Student: The target is a bacterial ACT domain-containing protein: MPRGNMIFFTNDDKPGVIGGIGTVLGKCNVNIAGMHLGRERQGGRALALLLVDDPVRTEVIEQVRKLANILSAKVVRV

The starting binder is a nanobody: QVQLQESGGGLVQAGGSLRLSCAASGQTDSLDIVGWFRQAPGKEREFVALIALGYGVTYYADSVQGRFTISRDNAETTVYLQMNSLKPEDTAVYYCAAEDDDDDAEYVEFNYWGQGTQVTVSS

The two are predicted to dock like this:
Amino acid sequence: MPRGNMIFFTNDDKPGVIGGIGTVLGKCNVNIAGMHLGRERQGGRALALLLVDDPVRTEVIEQVRKLANILSAKVVRV
Amino acid sequence: QVQLQESGGGLVQAGGSLRLSCAASGQTDSLDIVGWFRQAPGKEREFVALIALGYGVTYYADSVQGRFTISRDNAETTVYLQMNSLKPEDTAVYYCAAEDDDDDAEYVEFNYWGQGTQVTVSS
Repeated sequence: MPRGNMIFFTNDDKPGVIGGIGTVLGKCNVNIAGMHLGRERQGGRALALLLVDDPVRTEVIEQVRKLANILSAKVVRV
Repeated sequence: QVQLQESGGGLVQAGGSLRLSCAASGQTDSLDIVGWFRQAPGKEREFVALIALGYGVTYYADSVQGRFTISRDNAETTVYLQMNSLKPEDTAVYYCAAEDDDDDAEYVEFNYWGQGTQVTVSS
């Protein structure tokens, strides 16, 4: 996977969080190519791995981080 | 501080299988993501697979999807890469790498790396 096209989010496992992320990305014209979701076995947190078509700009990640219940948002750099 | 050590590499015929291990020691309770990477001579190091510890999320490069499985020992700090249906193009030095759990970080950066283990697949 190319750099900048893979994003990890962690969040409190509440209704609407994934929908909120999708809304921010859609408004910023970011197309989601794939999504892998998991829940922390204990702790009430969740993780989303999103694959997007183009490298994500920093301002888009900053907008996601402003959403309620988002704990982290990190772009993969390898 | 975390130390990573790979094992399980070797010579295998095409179509065969190997299981690589990545043993972590030190302050391992802070590790969030473990990945496997590989580098063939004259090529850039490339991503193979990752696992988000504690969440059960795995992800694979297209070139290994369906053939390789990343997993962990649930009581230990060992991460495995089961490699099935091996091809000559899988020949490379395989590295495990790990990233710390830092909610404030802007990037997933693999801060800890093992020394690598050679996998050679002959036809």

Where do they meet?

Tutor: Numbering sequentially along each chain, the binder's CDR2 covers target strand residues including Phe8, Leu47 and Leu49. CDR3 pairs its backbone with target Val75 and Arg77 and reaches helical Arg65. Structures and outcomes here are all computed, with each effect resting on a model's assessment of the interface and none on measurement.

Student: What does the first round, Y55F with E109Y, do?

Tutor: It scores far below the start, which remains the current lead. Binder Tyr55 in CDR2 originally lies against target Arg39, Glu40 and Arg45 through Leu47, while CDR3's Glu109 grazes target Arg77. The variant has no reliable pose, so contacts cannot assign blame.

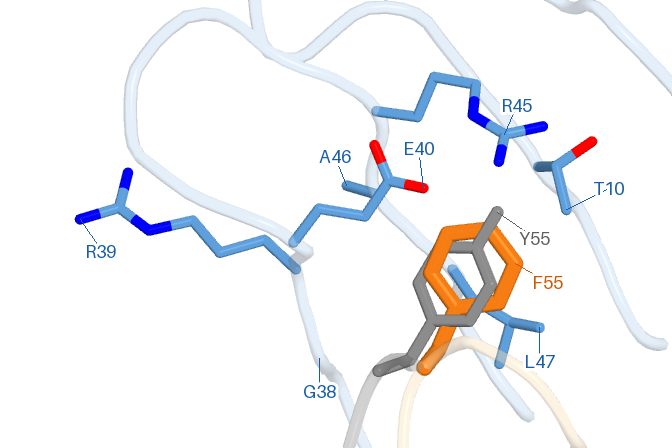
Y55F near target Arg39, Glu40 and Leu47, with the old side chain gray, the new one orange and target residues blue. Dashes in these pictures mark polar contacts in a single prediction; only those that persist from model to model count as bonds in the text.

Student: And G56E with E99L?

Tutor: This pair is predicted to bind more tightly and becomes the current lead. In CDR3, Leu99 trades a salt bridge with target Lys74 for packing against Val76, plausibly a good match of nonpolar surfaces. CDR2 position 56 makes no stable contact either way, but binder Phe47 and Leu50 gain target Met6. Neither replacement is isolated.

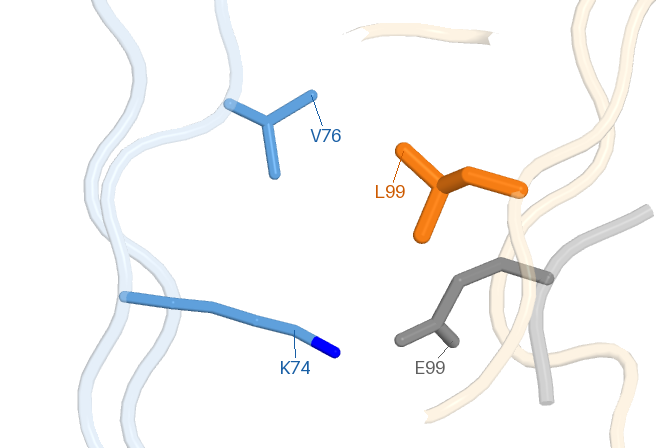
E99L beside target Lys74 and Val76.

Student: What about L50E and D103E?

Tutor: They are expected to reduce affinity sharply and leave no dependable pose. In the lead, CDR2's Leu50 rests on target Met6 and Phe8, while CDR3's Asp103 only brushes target Arg65. Burying a charge in that nonpolar patch is the likelier problem.

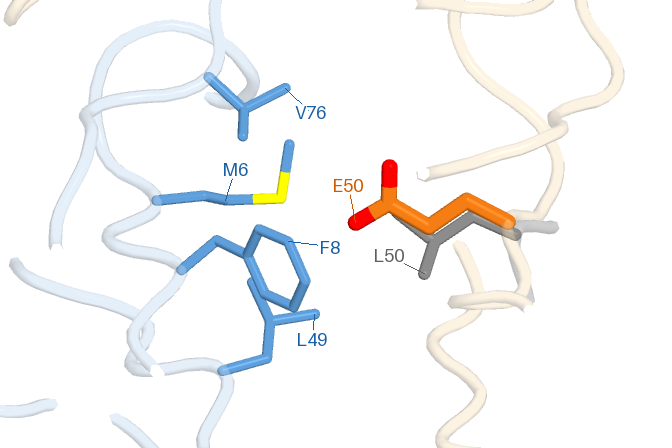
L50E among target Met6, Phe8, Leu49 and Val76.

Student: How do D100S and D104E fare in CDR3?

Tutor: They are predicted to be harmless, without displacing the lead. Ser100 gives up a faint contact with target Lys74, and Glu104 turns a faint contact with target Arg65 into a backbone hydrogen bond, for no net gain.

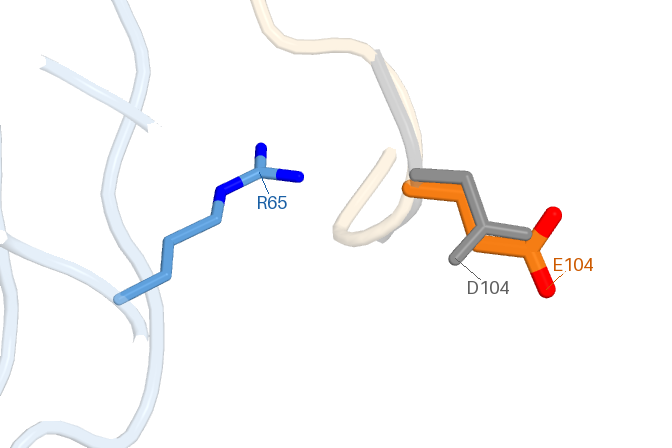
D104E near target Arg65.

Student: Next, G54D with Y55F?

Tutor: This is expected to enhance affinity and becomes the current lead. Asp54 forms a backbone-to-backbone hydrogen bond with target Arg41, which glycine only skimmed. Phe55 retains the ring's packing and, like binder Ala52 and Leu53, gains a backbone bond to Arg41, while binder Glu56 pairs with target Arg39. CDR2 seems to settle against this target loop. Phe55 is evidently tolerated here, casting suspicion on E109Y in the first round.

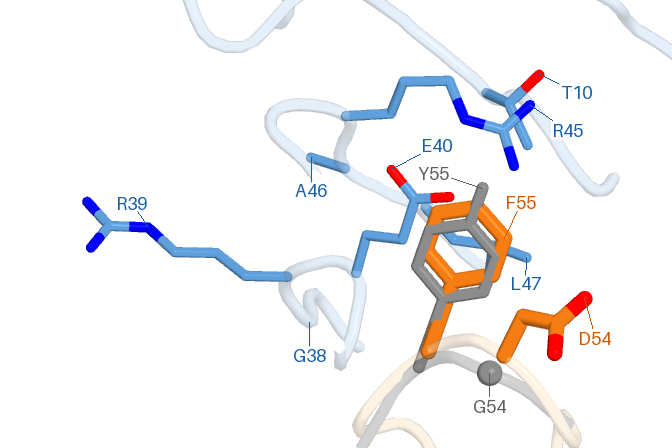
Y55F and G54D near target Thr10, Arg39, Glu40 and Leu47.

Student: What happens with D54G and E56D?

Tutor: The variant scores below the lead. Gly54 keeps its bond to target Arg41, but the shorter Asp56 loses the Arg39 pairing and most contact with Arg41. Binder residues 52, 53 and 55 also lose their Arg41 bonds, suggesting a looser loop.

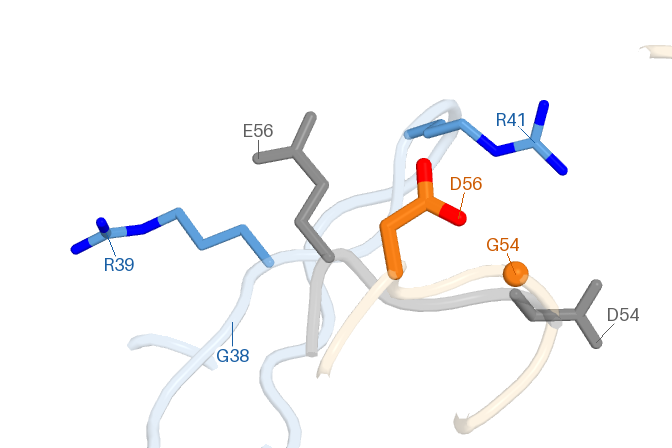
D54G and E56D beside target Gly38, Arg39 and Arg41.

Student: And I51E with Y59N, both in CDR2?

Tutor: Weaker binding is predicted. Glu51 loses a marginal contact with target Arg41, and several neighboring bonds to that arginine disappear. Asn59 hydrogen-bonds to target His36 and still touches Leu49 and Leu51, but loses Met6. The larger tyrosine may cover this patch better.

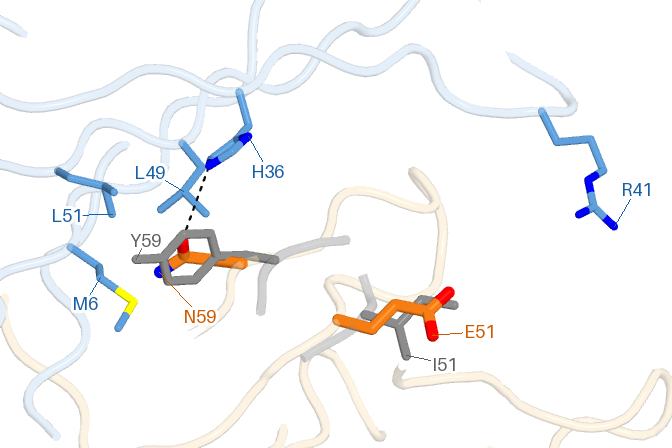
Y59N and I51E with target Met6, His36, Arg41, Leu49 and Leu51.

Student: What about F55Y with E106I?

Tutor: It scores level with the lead, which stays. Tyr55 packs much like phenylalanine, although CDR2 loses several backbone bonds. In CDR3, Ile106 sheds both a salt bridge with target Arg65 and a like-charge approach to Glu62, and packs against target Thr58 and Ile61. Gains and losses may cancel.

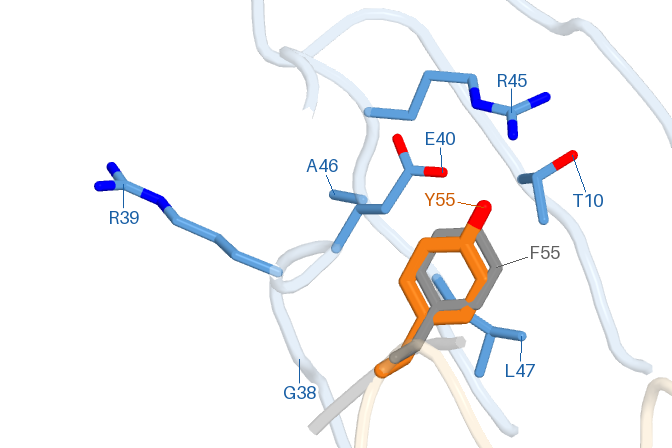
F55Y among target Thr10, Arg39, Glu40 and Leu47.

Student: And E56Y with D103Y?

Tutor: Affinity is expected to be about unchanged, so the lead stands. Tyr56 preserves the backbone pairing with target Arg39 and lies against Glu40 and Arg41, so a negative charge seems unnecessary there. Tyr103 exchanges a backbone bond to target Arg65 for contact with Ser72.

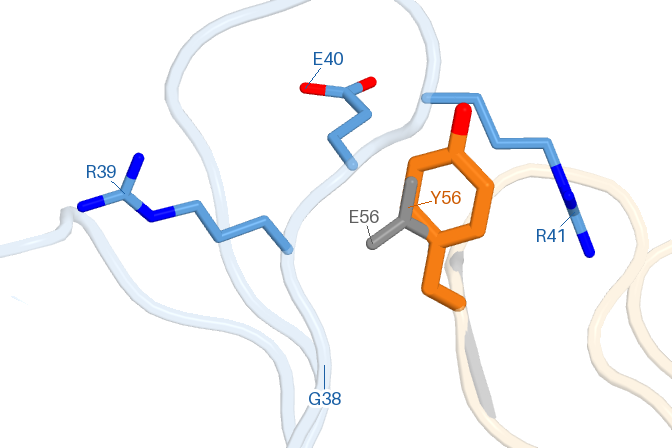
E56Y near target Arg39, Glu40 and Arg41.

Student: How does D100Y with E109Q do?

Tutor: It is predicted to be harmful. Tyr100 loses a slight contact with target Lys74, and Gln109 grazes target Arg77 as glutamate does. These contacts explain little, though distant CDR2 loses bonds to target Arg41.

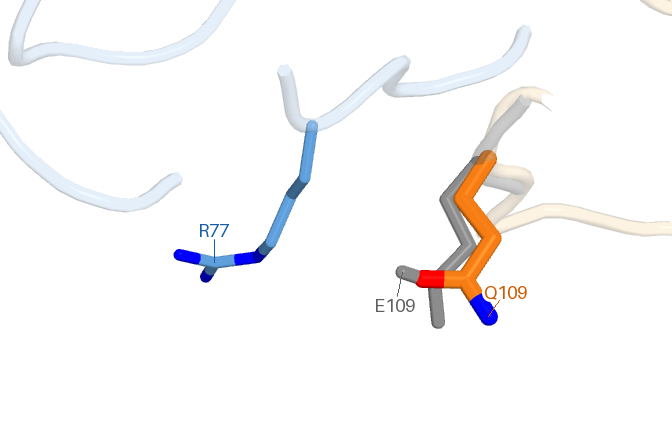
E109Q beside target Arg77.

Student: What if D54G is paired with E106I?

Tutor: The pair scores about the same, and the lead is kept. Ile106 again swaps charged neighbors for packing on target Thr58 and Ile61. Gly54 holds its bond to target Arg41 while binder residues 52, 53 and 55 lose theirs, so those bonds alone do not dictate the outcome.

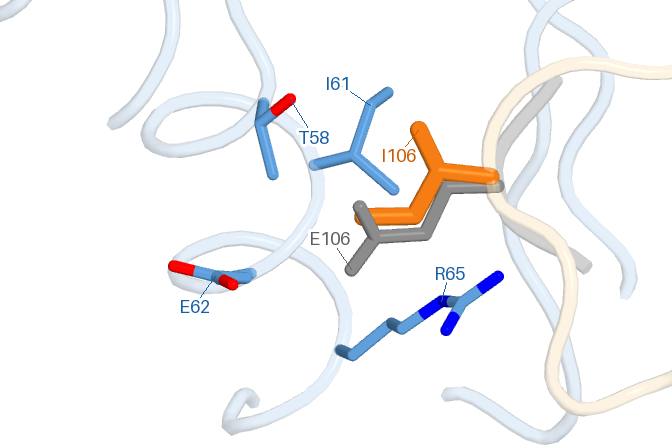
E106I among target Thr58, Ile61, Glu62 and Arg65.

Student: And I51L with T58S?

Tutor: These CDR2 replacements are expected to reduce affinity. Leu51 loses a slight touch on target Arg41, nearby bonds to it vanish, and Ser58 skims target His36 as before. Both original side chains are beta-branched and may support the loop's shape, but direct contacts say little.

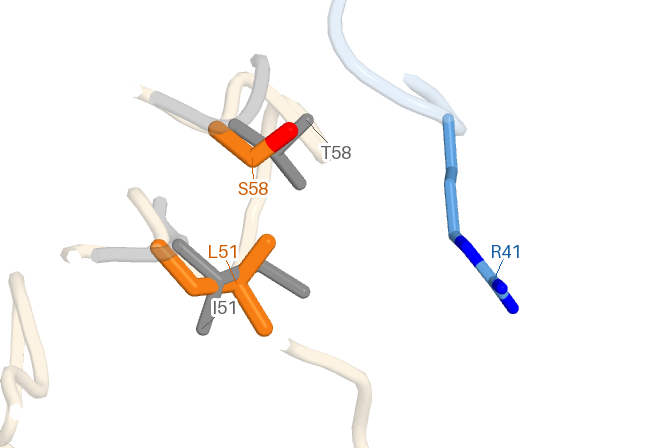
T58S and I51L with target Arg41.

Student: What do A105I and E109K do?

Tutor: They are predicted to bind more weakly. In CDR3, Ile105 loses alanine's backbone bond to target Arg65, and binder Tyr107 loses one to target Thr58. Lys109 puts a positive charge near target Arg77, though it hardly touches it. Either bulk or charge could be responsible.

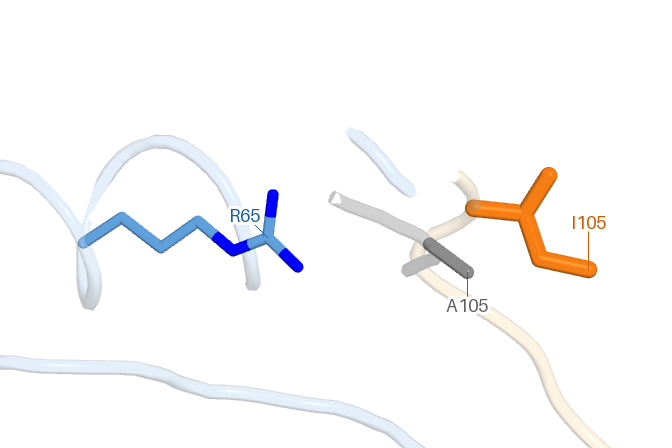
A105I near target Arg65.

Student: And D54G with D103P?

Tutor: That scores below the lead. Gly54 again keeps its own bond to target Arg41 as its neighbors lose theirs. Pro103 loses the backbone bond to target Arg65, but so does the tolerated tyrosine, so proline's rigidity may matter more.

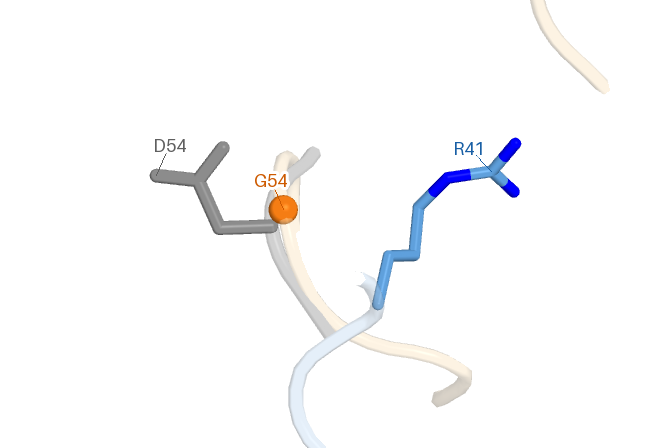
D54G beside target Arg41.

Student: How about L53E with V108Q?

Tutor: The predicted effect is harmful, although CDR2's Glu53 adds a salt bridge with target Arg41. In CDR3, Gln108 loses valine's packing on target Val76 and its backbone pairing with Arg77, and CDR2's backbone bonds shift. A compact, strand-favoring valine probably suits this position better.

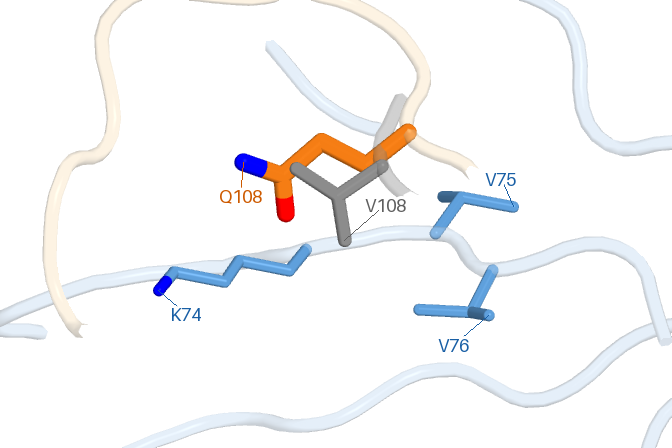
V108Q beside target Lys74, Val75 and Val76.

Student: And V57L with E106I?

Tutor: Tighter binding is predicted, making this the current lead. In CDR2, Val57 touches target Gly38 and Leu47, whereas the longer Leu57 reaches His36, Leu37, Leu47, Ala48 and Leu49. Ile106 packs on target Thr58 and Ile61 as before. Its earlier pairings score level, so Leu57's broader nonpolar contact is the likelier source, though it is never tested alone.

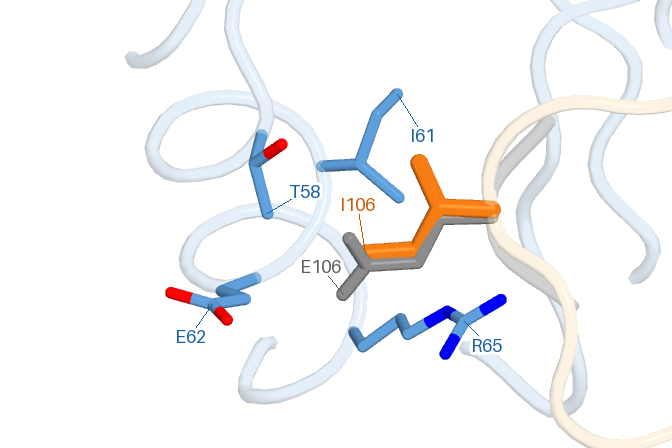
E106I with target Thr58, Ile61, Glu62 and Arg65.

Student: What about Y107V with F110G?

Tutor: This scores far below the lead. Binder Tyr107 hydrogen-bonds to target Val56 and Thr58 and rests on Val75, while valine only brushes Val75 and Arg77. Gly110 loses phenylalanine's packing on target Val76 and Val78. Removing both rings presumably strips CDR3 of important anchors.

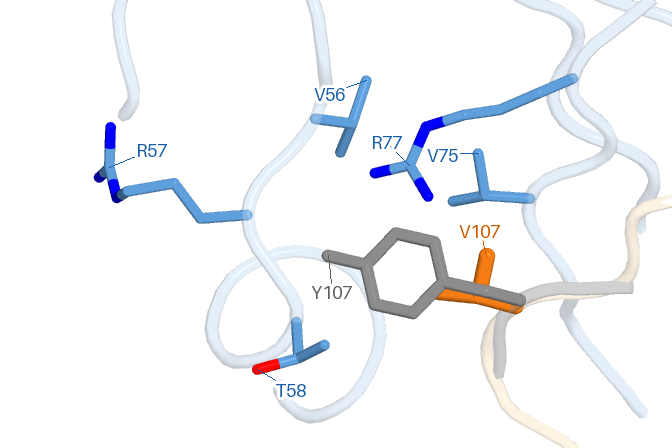
Y107V near target Val56, Thr58, Val75 and Arg77.

Student: And L99Y with D102S?

Tutor: Affinity is expected to fall. Tyr99 still contacts target Val76, but binder Val108 no longer does, perhaps because the ring crowds it. Ser102 loses a faint contact with target Lys74, whose salt bridge shifts from binder Asp32 to Asp101.

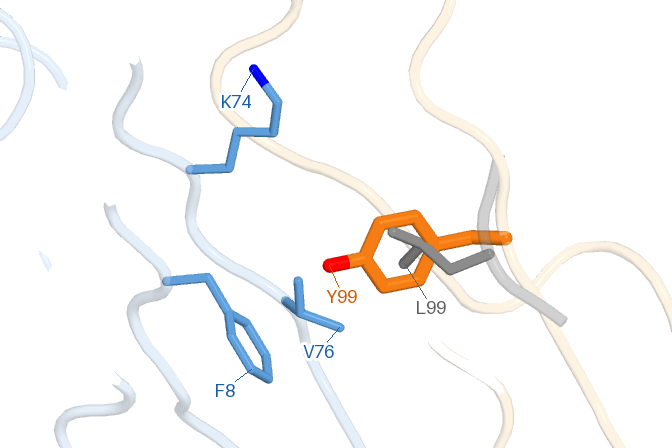
L99Y among target Phe8, Lys74 and Val76.

Student: What does F55V with D100S do?

Tutor: It is predicted to bind far more weakly. Val55 loses the ring's contacts with target Thr10, Arg45 and Ala46, and bonds to Arg41 go too. Ser100 again loses only a slight touch on target Lys74 and appears in a harmless pair earlier, so the missing ring is the probable cause.

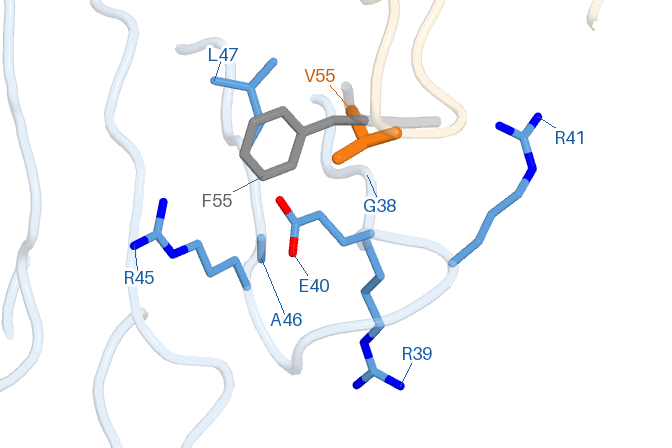
F55V among target Arg39, Arg41, Arg45, Ala46 and Leu47.

Student: Which design comes out best overall?

Tutor: The lead from round 16, carrying G54D, Y55F, G56E, V57L, E99L and E106I, scores far above the start and has a confidently predicted interface. Its sequence is: QVQLQESGGGLVQAGGSLRLSCAASGQTDSLDIVGWFRQAPGKEREFVALIALDFELTYYADSVQGRFTISRDNAETTVYLQMNSLKPEDTAVYYCAALDDDDDAIYVEFNYWGQGTQVTVSS

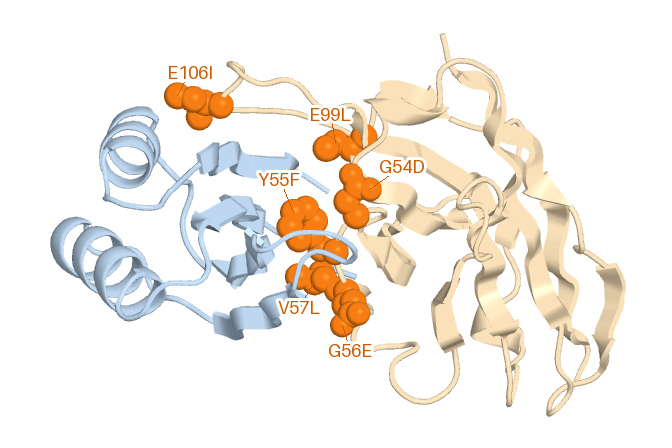
The final complex, with the target pale blue, the binder pale orange and side chains that differ from the start as orange spheres.

Student: So what does this target want from a binder?

Tutor: The predictions favor nonpolar coverage of its strands, bordered by backbone hydrogen bonds. In CDR2, that means an aromatic ring at 55, leucines at 50 and 57, and tyrosine at 59, with Asp54 and Glu56 backbones meeting target Arg41 and Arg39. In CDR3, they favor Leu99 and Val108 against target Val76, Tyr107 toward Thr58, and Phe110 over Val76 and Val78. Isoleucine fits binder position 106, and Glu109, which forms a salt bridge with target Arg77 in the final model, seems worth keeping.

Because replacements come in pairs, individual roles remain inferences. Still, the predictions argue against shrinking the aromatic anchors, putting charge at binder position 50, enlarging Leu99 or Ala105, or giving up packing and strand pairing for a new salt bridge.